# A minibinder against the ovochymase CUB domain

The target was the CUB domain of ovochymase from Halocynthia roretzi.

Target sequence: CGGIRELLTDHGEFSSKHYPNYYDADSICECFITAPTGKTIELNFLSFRLAGSDCADNVAIYDGLNSSYPRIIRLCINQGFNVTVPSSSNTMFVSFKTDGQVQDVGFEAYYYFS

Starting binder: DEEIISKIRQAVLINGTLILLDEDKKVYYFDMDKGEFVKVTDVKEVDDDEVMLSLNGNKFLLGYSPRSEESRKKIRRWFLRQIREYRKLLRQ

The two are predicted to dock like this:
Amino acid sequence: CGGIRELLTDHGEFSSKHYPNYYDADSICECFITAPTGKTIELNFLSFRLAGSDCADNVAIYDGLNSSYPRIIRLCINQGFNVTVPSSSNTMFVSFKTDGQVQDVGFEAYYYFS
Amino acid sequence: DEEIISKIRQAVLINGTLILLDEDKKVYYFDMDKGEFVKVTDVKEVDDDEVMLSLNGNKFLLGYSPRSEESRKKIRRWFLRQIREYRKLLRQ
Repeated sequence: CGGIRELLTDHGEFSSKHYPNYYDADSICECFITAPTGKTIELNFLSFRLAGSDCADNVAIYDGLNSSYPRIIRLCINQGFNVTVPSSSNTMFVSFKTDGQVQDVGFEAYYYFS
Repeated sequence: DEEIISKIRQAVLINGTLILLDEDKKVYYFDMDKGEFVKVTDVKEVDDDEVMLSLNGNKFLLGYSPRSEESRKKIRRWFLRQIREYRKLLRQ
């Protein structure tokens, strides 16, 4: 995570900051994906492991440029689930927030323009 | 089944299972083999804008935000494409 954008590429990848090492505590990582006008985005999480007993550590995916756009899904407390998230526009915003005490591997994600 | 798809608000694919959240905060998965929707009963509304879905002990928070008709059409198109692609793989 850290601002990934491939305007002319049909696919790409990104991950939590230290992947496959444990992510940082008390951090916020935000990035966005911009596809060519007229295309939509599919975001696929192949590896997703967040710590905790509630959703304090979570990845939130928004259908647009920033967190003021509709939130599609929040992912938390997850052990290896594969998740695919579609956009309805040519932009998608991803926010990864963590709290202080327990960390895990984080995530690895791939995106495609369609 | 057209009525359920016409009400689509949000959709995701979780571990190969196609999930739909409708305009009435109801959640369904689509049984690809039988070609029918199955209502998910282990759901909980969280605040005004999320529905919590539990699958195999894991929790997913689906966003329930107003959507334009254009956005809903795009989501519906994506949803139907997933079904078509699954059926193509079965034939090959």

No binder here was made or assayed; all structures and binding effects are predictions.

## The paired strands and their surroundings

The first mutant, L62W+G63R, altered the binder's seventh strand, where Leu62 packed on target Ile73 and Gly63 made a backbone hydrogen bond with target Ile72. With these changes introduced, predicted affinity fell sharply. Both contacts survived, but Arg63 lay against target Arg71, suggesting charge repulsion or crowding. The bulky Trp62 may also have contributed.

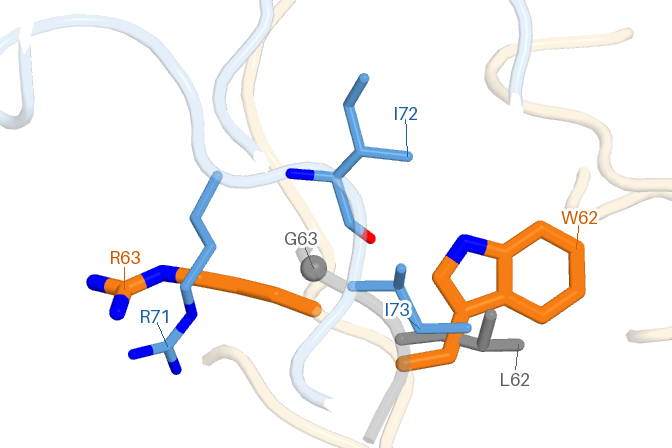
L62W+G63R beside target Arg71, Ile72 and Ile73, with old side chains gray, new ones orange and target residues blue. The close-ups each come from a single predicted structure, whose polar contacts are dashed; the text follows the consensus of the predictions, so the two can differ.

In L61I+I75V, strand residue Leu61 had touched target Cys55 and Arg74, and Ile75, in the second helix, target Ser88. Modelled binding came out about equal to the parent's, so the parent stayed. Ile61 kept the backbone bond and packing with Arg74 but lost Cys55, and Val75 only grazed Ser88. The forfeited contacts apparently mattered little.

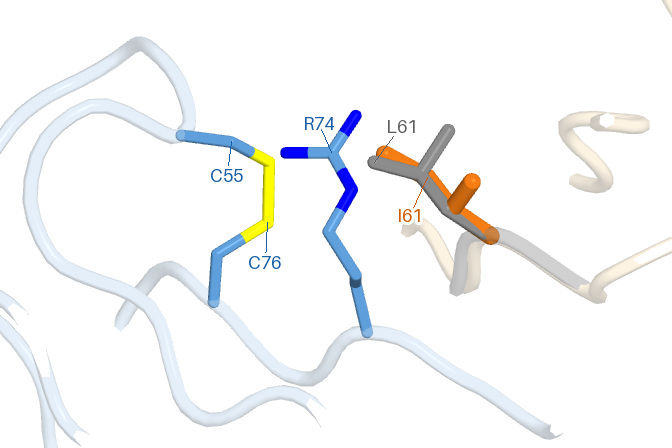
L61I near target Cys55, Arg74 and Cys76.

N58R+E70S replaced strand residue Asn58, which packed on target Phe81, and helical Glu70, which had no steady partner. Once these changes were made, the predicted interaction was strengthened, and this mutant became the parent. Arg58 hydrogen-bonded to the backbone of target Asn78, while Ser70 made no lasting contact. Arginine's reach may have helped, although neither change was tried alone.

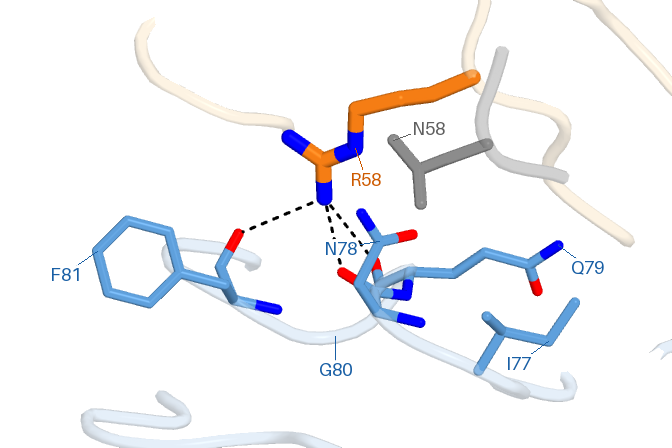
N58R beside target Asn78, Gln79 and Phe81.

L13H+G63W changed first-strand Leu13, which packed and backbone-paired with target Thr84, and Gly63, paired with target Ile72. Placed in the parent, it shifted predicted binding strongly for the worse. His13 kept both contacts. Trp63 pressed on target Arg71 and Ile72, and binder Glu50 lost its packing on Arg71, suggesting that even uncharged bulk intruded here.

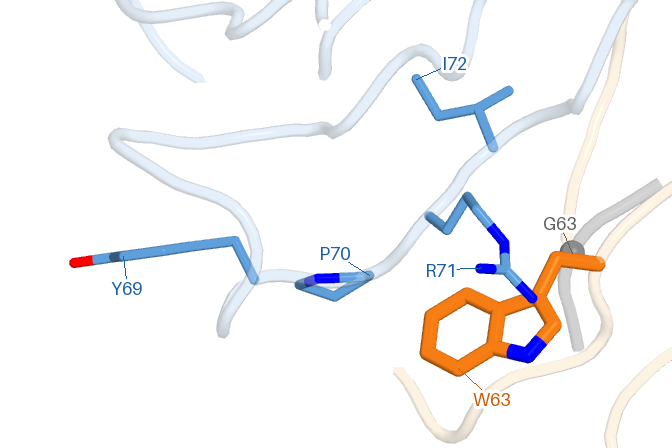
G63W beside target Pro70, Arg71 and Ile72.

## The charged rim and neighboring helix

Q10N+D49G+Y64R+R67H changed first-strand Gln10, which packed on target Ile72, and three loop residues. Asp49 and Arg67 formed salt bridges with target Arg71 and Asp63, respectively, and Tyr64 brushed Arg71. The mutant showed a predicted loss of affinity. Asn10 bonded to the Ile72 backbone, Arg64 barely reached the target, and His67 rested on target Pro70. Both salt bridges vanished, as did binder Glu50's with target Arg74, plausibly explaining the loss.

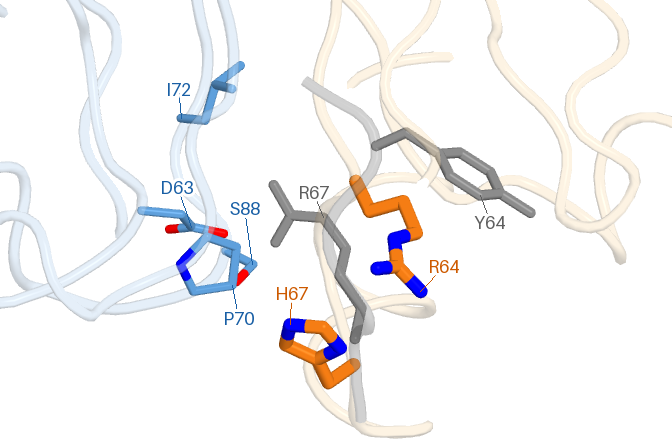
R67H+Y64R near target Asp63, Pro70, Ile72 and Ser88.

In I14L+G16R+G63N+R81M, Ile14 had packed on target Val83 and Gly63 had paired with target Ile72; loop Gly16 and helical Arg81 made only glancing contacts. Against the parent, the mutant was predicted to bind far more weakly. Leu14 retained Val83, while Arg16 and Met81 offered little. Asn63, like tryptophan, pressed on target Arg71 as binder Glu50 lost its packing there. Position 63 seemed to lack room for a side chain.

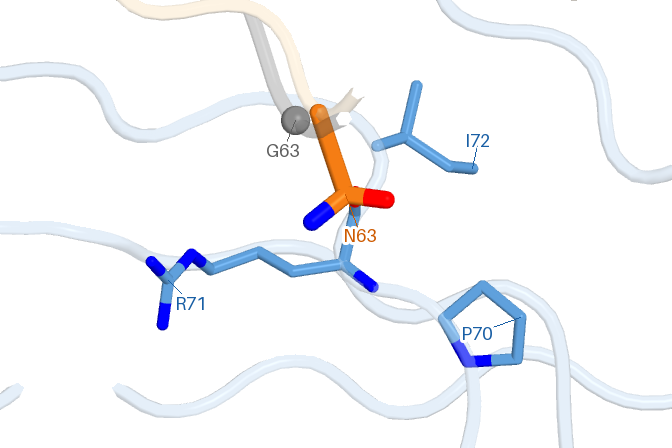
G63N beside target Pro70, Arg71 and Ile72.

Q10R+V12G+R58Q+S71F replaced Gln10, on target Ile72; Val12, lightly touching target Thr84 through Pro86; and Arg58 and helical Ser71, hydrogen-bonded to target Asn78 and Ser88, respectively. Computed affinity dropped steeply. Yet Arg10 gained a salt bridge to target Asp63, Gln58 still bonded to Asn78, and Phe71 packed on target Ser88 and Ser89. The contacts gave no clear explanation, though Gly12 may have loosened the first strand.

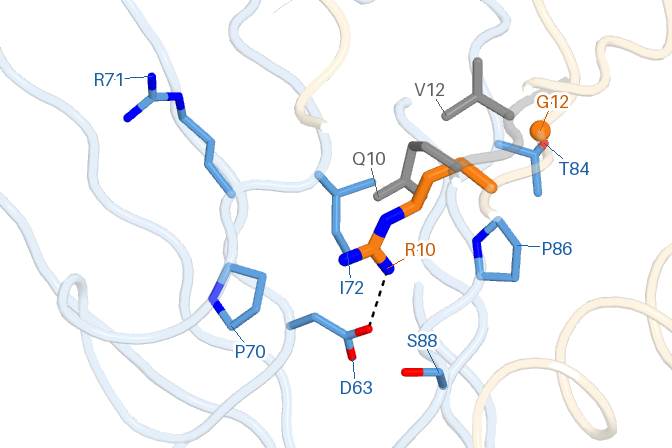
Q10R+V12G near target Asp63, Ile72, Thr84 and Pro86.

Q10R+R67K+K74N+I75R changed Gln10, on target Ile72; Arg67, bridged to target Asp63; and helical Lys74 and Ile75, both on target Ser88. Predicted binding came out much weaker than the parent's. Arg10 stayed on Ile72 and Asn74 bonded to the Ser88 backbone, but Lys67 had no steady partner and Arg75 only skimmed Asp63. Positive charge alone apparently could not replace Arg67's salt bridge.

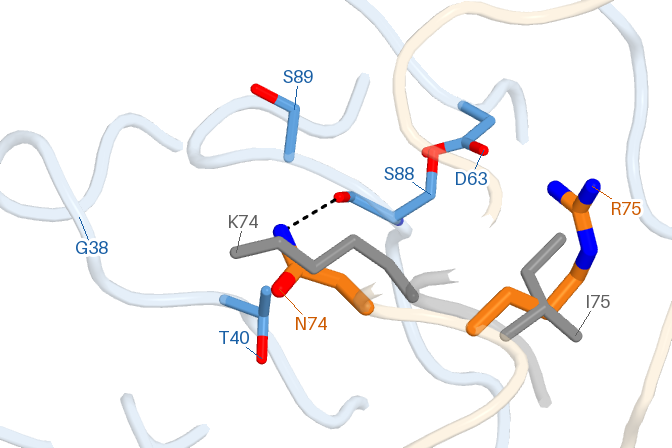
K74N+I75R near target Thr40, Asp63 and Ser88.

## The first strand and adjoining loop

L13M+I14V altered neighbors that packed on target Thr84 and Val83, respectively. With the pair in place, the modelled interaction was preserved, and the parent was retained. Met13 lost the packing but kept the backbone bond to Thr84, and Val14 still met Val83. Backbone pairing probably mattered more at position 13 than side-chain packing.

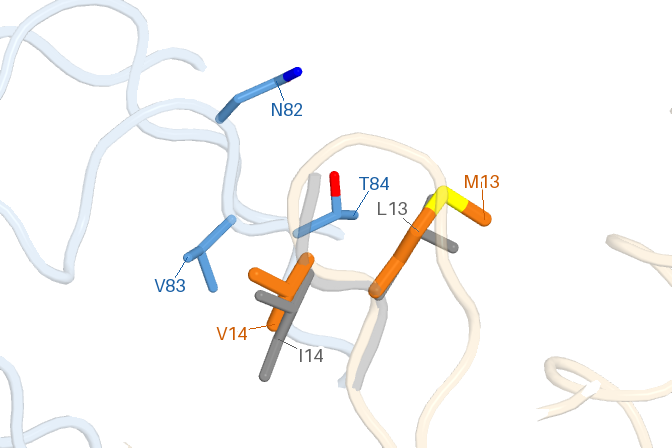
L13M+I14V opposite target Asn82, Val83 and Thr84.

In A11L+N15Q+D49N+K74Y, Ala11 had grazed target Pro86, and loop Asn15 had made two kinds of hydrogen bond with target Asn82. Asp49 had bridged to target Arg71, and Lys74 had packed on target Ser88. The changes shifted predicted binding unfavorably. Leu11 gained nothing and Tyr74 added target Thr40, while Gln15 kept only its backbone bond and neutral Asn49 lost the salt bridge. Those polar losses were the likeliest cause.

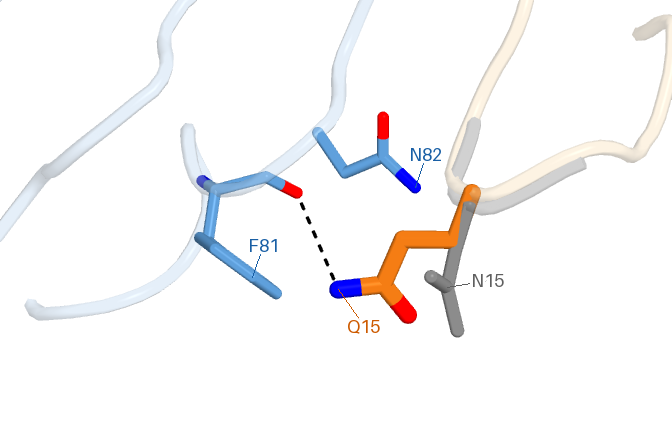
N15Q beside target Phe81 and Asn82.

Q10N+A11R+L13V+L62I changed four strand residues: Gln10, Leu13 and Leu62 packed on target Ile72, Thr84 and Ile73, respectively, and Ala11 grazed target Pro86. The mutant gave a predicted affinity gain and became the parent. Arg11 formed a salt bridge with target Asp63, packed on Pro86, and hydrogen-bonded to target Ser88 and the backbones of Pro86 and Ser87. Asn10 added a bond to the Ile72 backbone, Val13 kept its strand pairing, and Ile62 stayed on Ile73. Arginine's network looked the likeliest contributor, though it was not isolated.

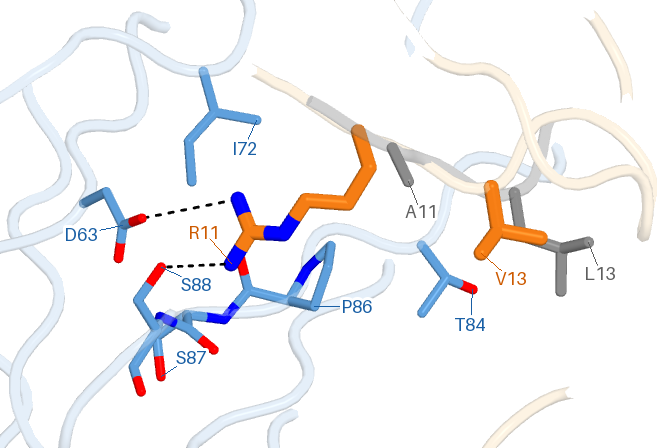
A11R+L13V near target Asp63, Thr84, Pro86, Ser87 and Ser88.

N10R+R11K+N15D+K59R replaced Arg11, with that network, and Asn10, Asn15 and strand residue Lys59, hydrogen-bonded to target Ile72, Asn82 and Gln79, respectively. The mutant was predicted to bind far more weakly than the parent. Asp15 and Arg59 kept their bonds. Arg10 bridged to target Asp63 but lost the Ile72 bond, and Lys11 held only target Pro86 and Ser87. Lysine probably could not match arginine's branched array of hydrogen-bond donors.

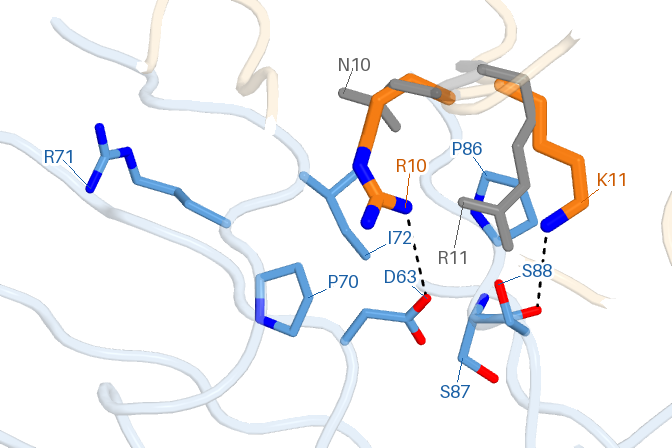
R11K+N10R near target Asp63, Ile72, Pro86 and Ser87.

## Polar anchors around the sheet

R11A+D49N+R58N+K59V changed Arg11 and Asp49, bridged to target Asp63 and Arg71, and Arg58 and Lys59, now bonded to target Phe81 and Gln79, respectively. Predicted affinity fell markedly. Val59 kept its bond, but Ala11 and Asn49 barely met the target and Asn58 had no steady contact. Losing three anchors together probably accounted for the drop.

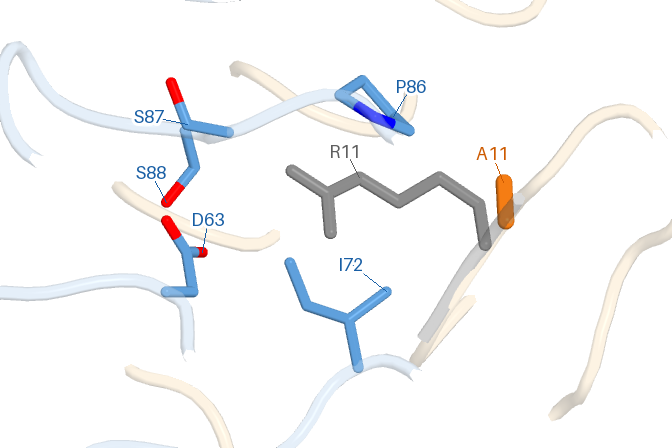
R11A near target Asp63, Pro86, Ser87 and Ser88.

In N10Y+D49K+Y64F+R67Q, Asn10 had bonded to target Ile72, Asp49 and Tyr64 had met target Arg71, and Arg67 had engaged target Asp63, Pro70 and Ser88. Computed binding came out far weaker than the parent's. No reliable pose emerged, so new contacts were unknown. Reversing the charge facing Arg71 while neutralizing that facing Asp63 was a plausible cause.

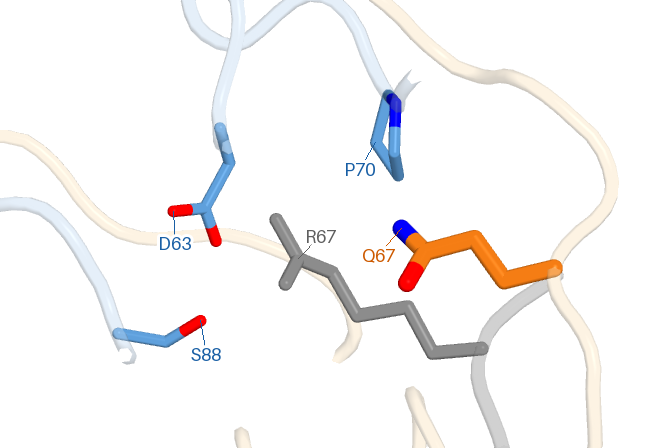
R67Q with target Asp63, Pro70 and Ser88.

R11A+K59P+L61F+I62M replaced the networked Arg11 along with Lys59, Leu61 and Ile62, which met target Gln79, Arg74 and Ile73, respectively. Once these changes were made, the predicted interaction was undermined. Pro59, Phe61 and Met62 all kept their partners, whereas Ala11 only brushed target Pro86 and binder Arg58 left target Phe81. The missing arginine contacts again seemed responsible.

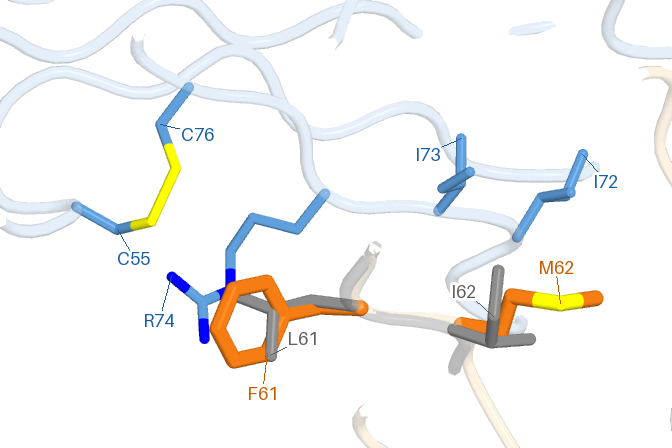
L61F+I62M beside target Cys55, Ile73 and Arg74.

V13A+E50R+L61I+K74N changed Val13 and Leu61, backbone-paired with target Thr84 and Arg74; Lys74, on target Ser88; and sixth-strand Glu50, bridged to target Arg71 and Arg74. In the parent, these changes shifted predicted binding very unfavorably. The binder could not be placed with confidence. Since L61I had been tolerated earlier, suspicion fell mainly on Arg50, a positive charge facing two target arginines.

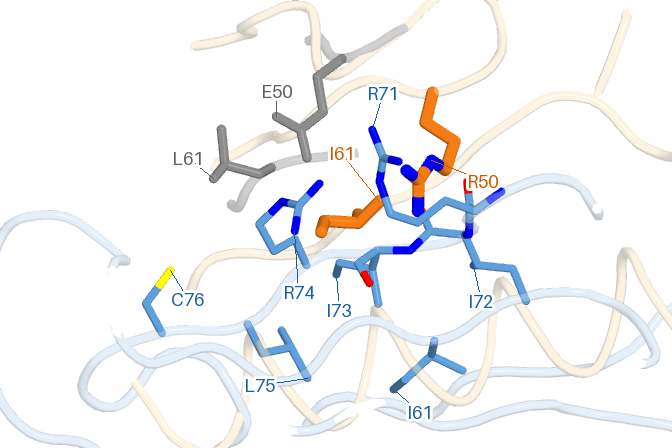
L61I+E50R, laid onto the parent's pose, near target Arg71, Ile73 and Arg74.

## The interface as a whole

The best design combined N58R+E70S with Q10N+A11R+L13V+L62I. It had a confidently modelled interface and was predicted to bind far better than the starting binder.

Final binder: DEEIISKIRNRVVINGTLILLDEDKKVYYFDMDKGEFVKVTDVKEVDDDEVMLSLNGRKFLIGYSPRSESSRKKIRRWFLRQIREYRKLLRQ

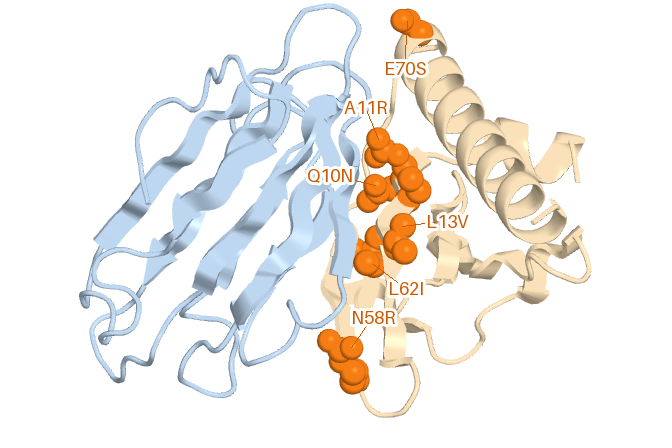
The final complex, with the target pale blue, the binder pale orange and side chains that differ from the start as orange spheres.

The predictions favored two binder strands pairing with the target backbone: positions 61 and 63 with target Arg74 and Ile72, and position 13 and the adjoining Asn15 with target Thr84 and Asn82. Between them, the aliphatic binder residues Val12 and Ile62 covered target Val85 and Ile73. Positions 13 and 61 accepted some hydrophobic substitutions.

Around this core, the models favored matched charges: acidic binder residues at 49 and 50 for target Arg71 and Arg74, and arginines at 11 and 67 for target Asp63 and Ser88. The preferred binder also had a compact asparagine at 10 and an arginine at 58 reaching target Phe81.

The changes to avoid, inferred from mutants that each carried several, were replacing binder Gly63, neutralizing or reversing the acidic pair, putting arginine at 10, and exchanging binder Arg11 or Arg67, even for lysine.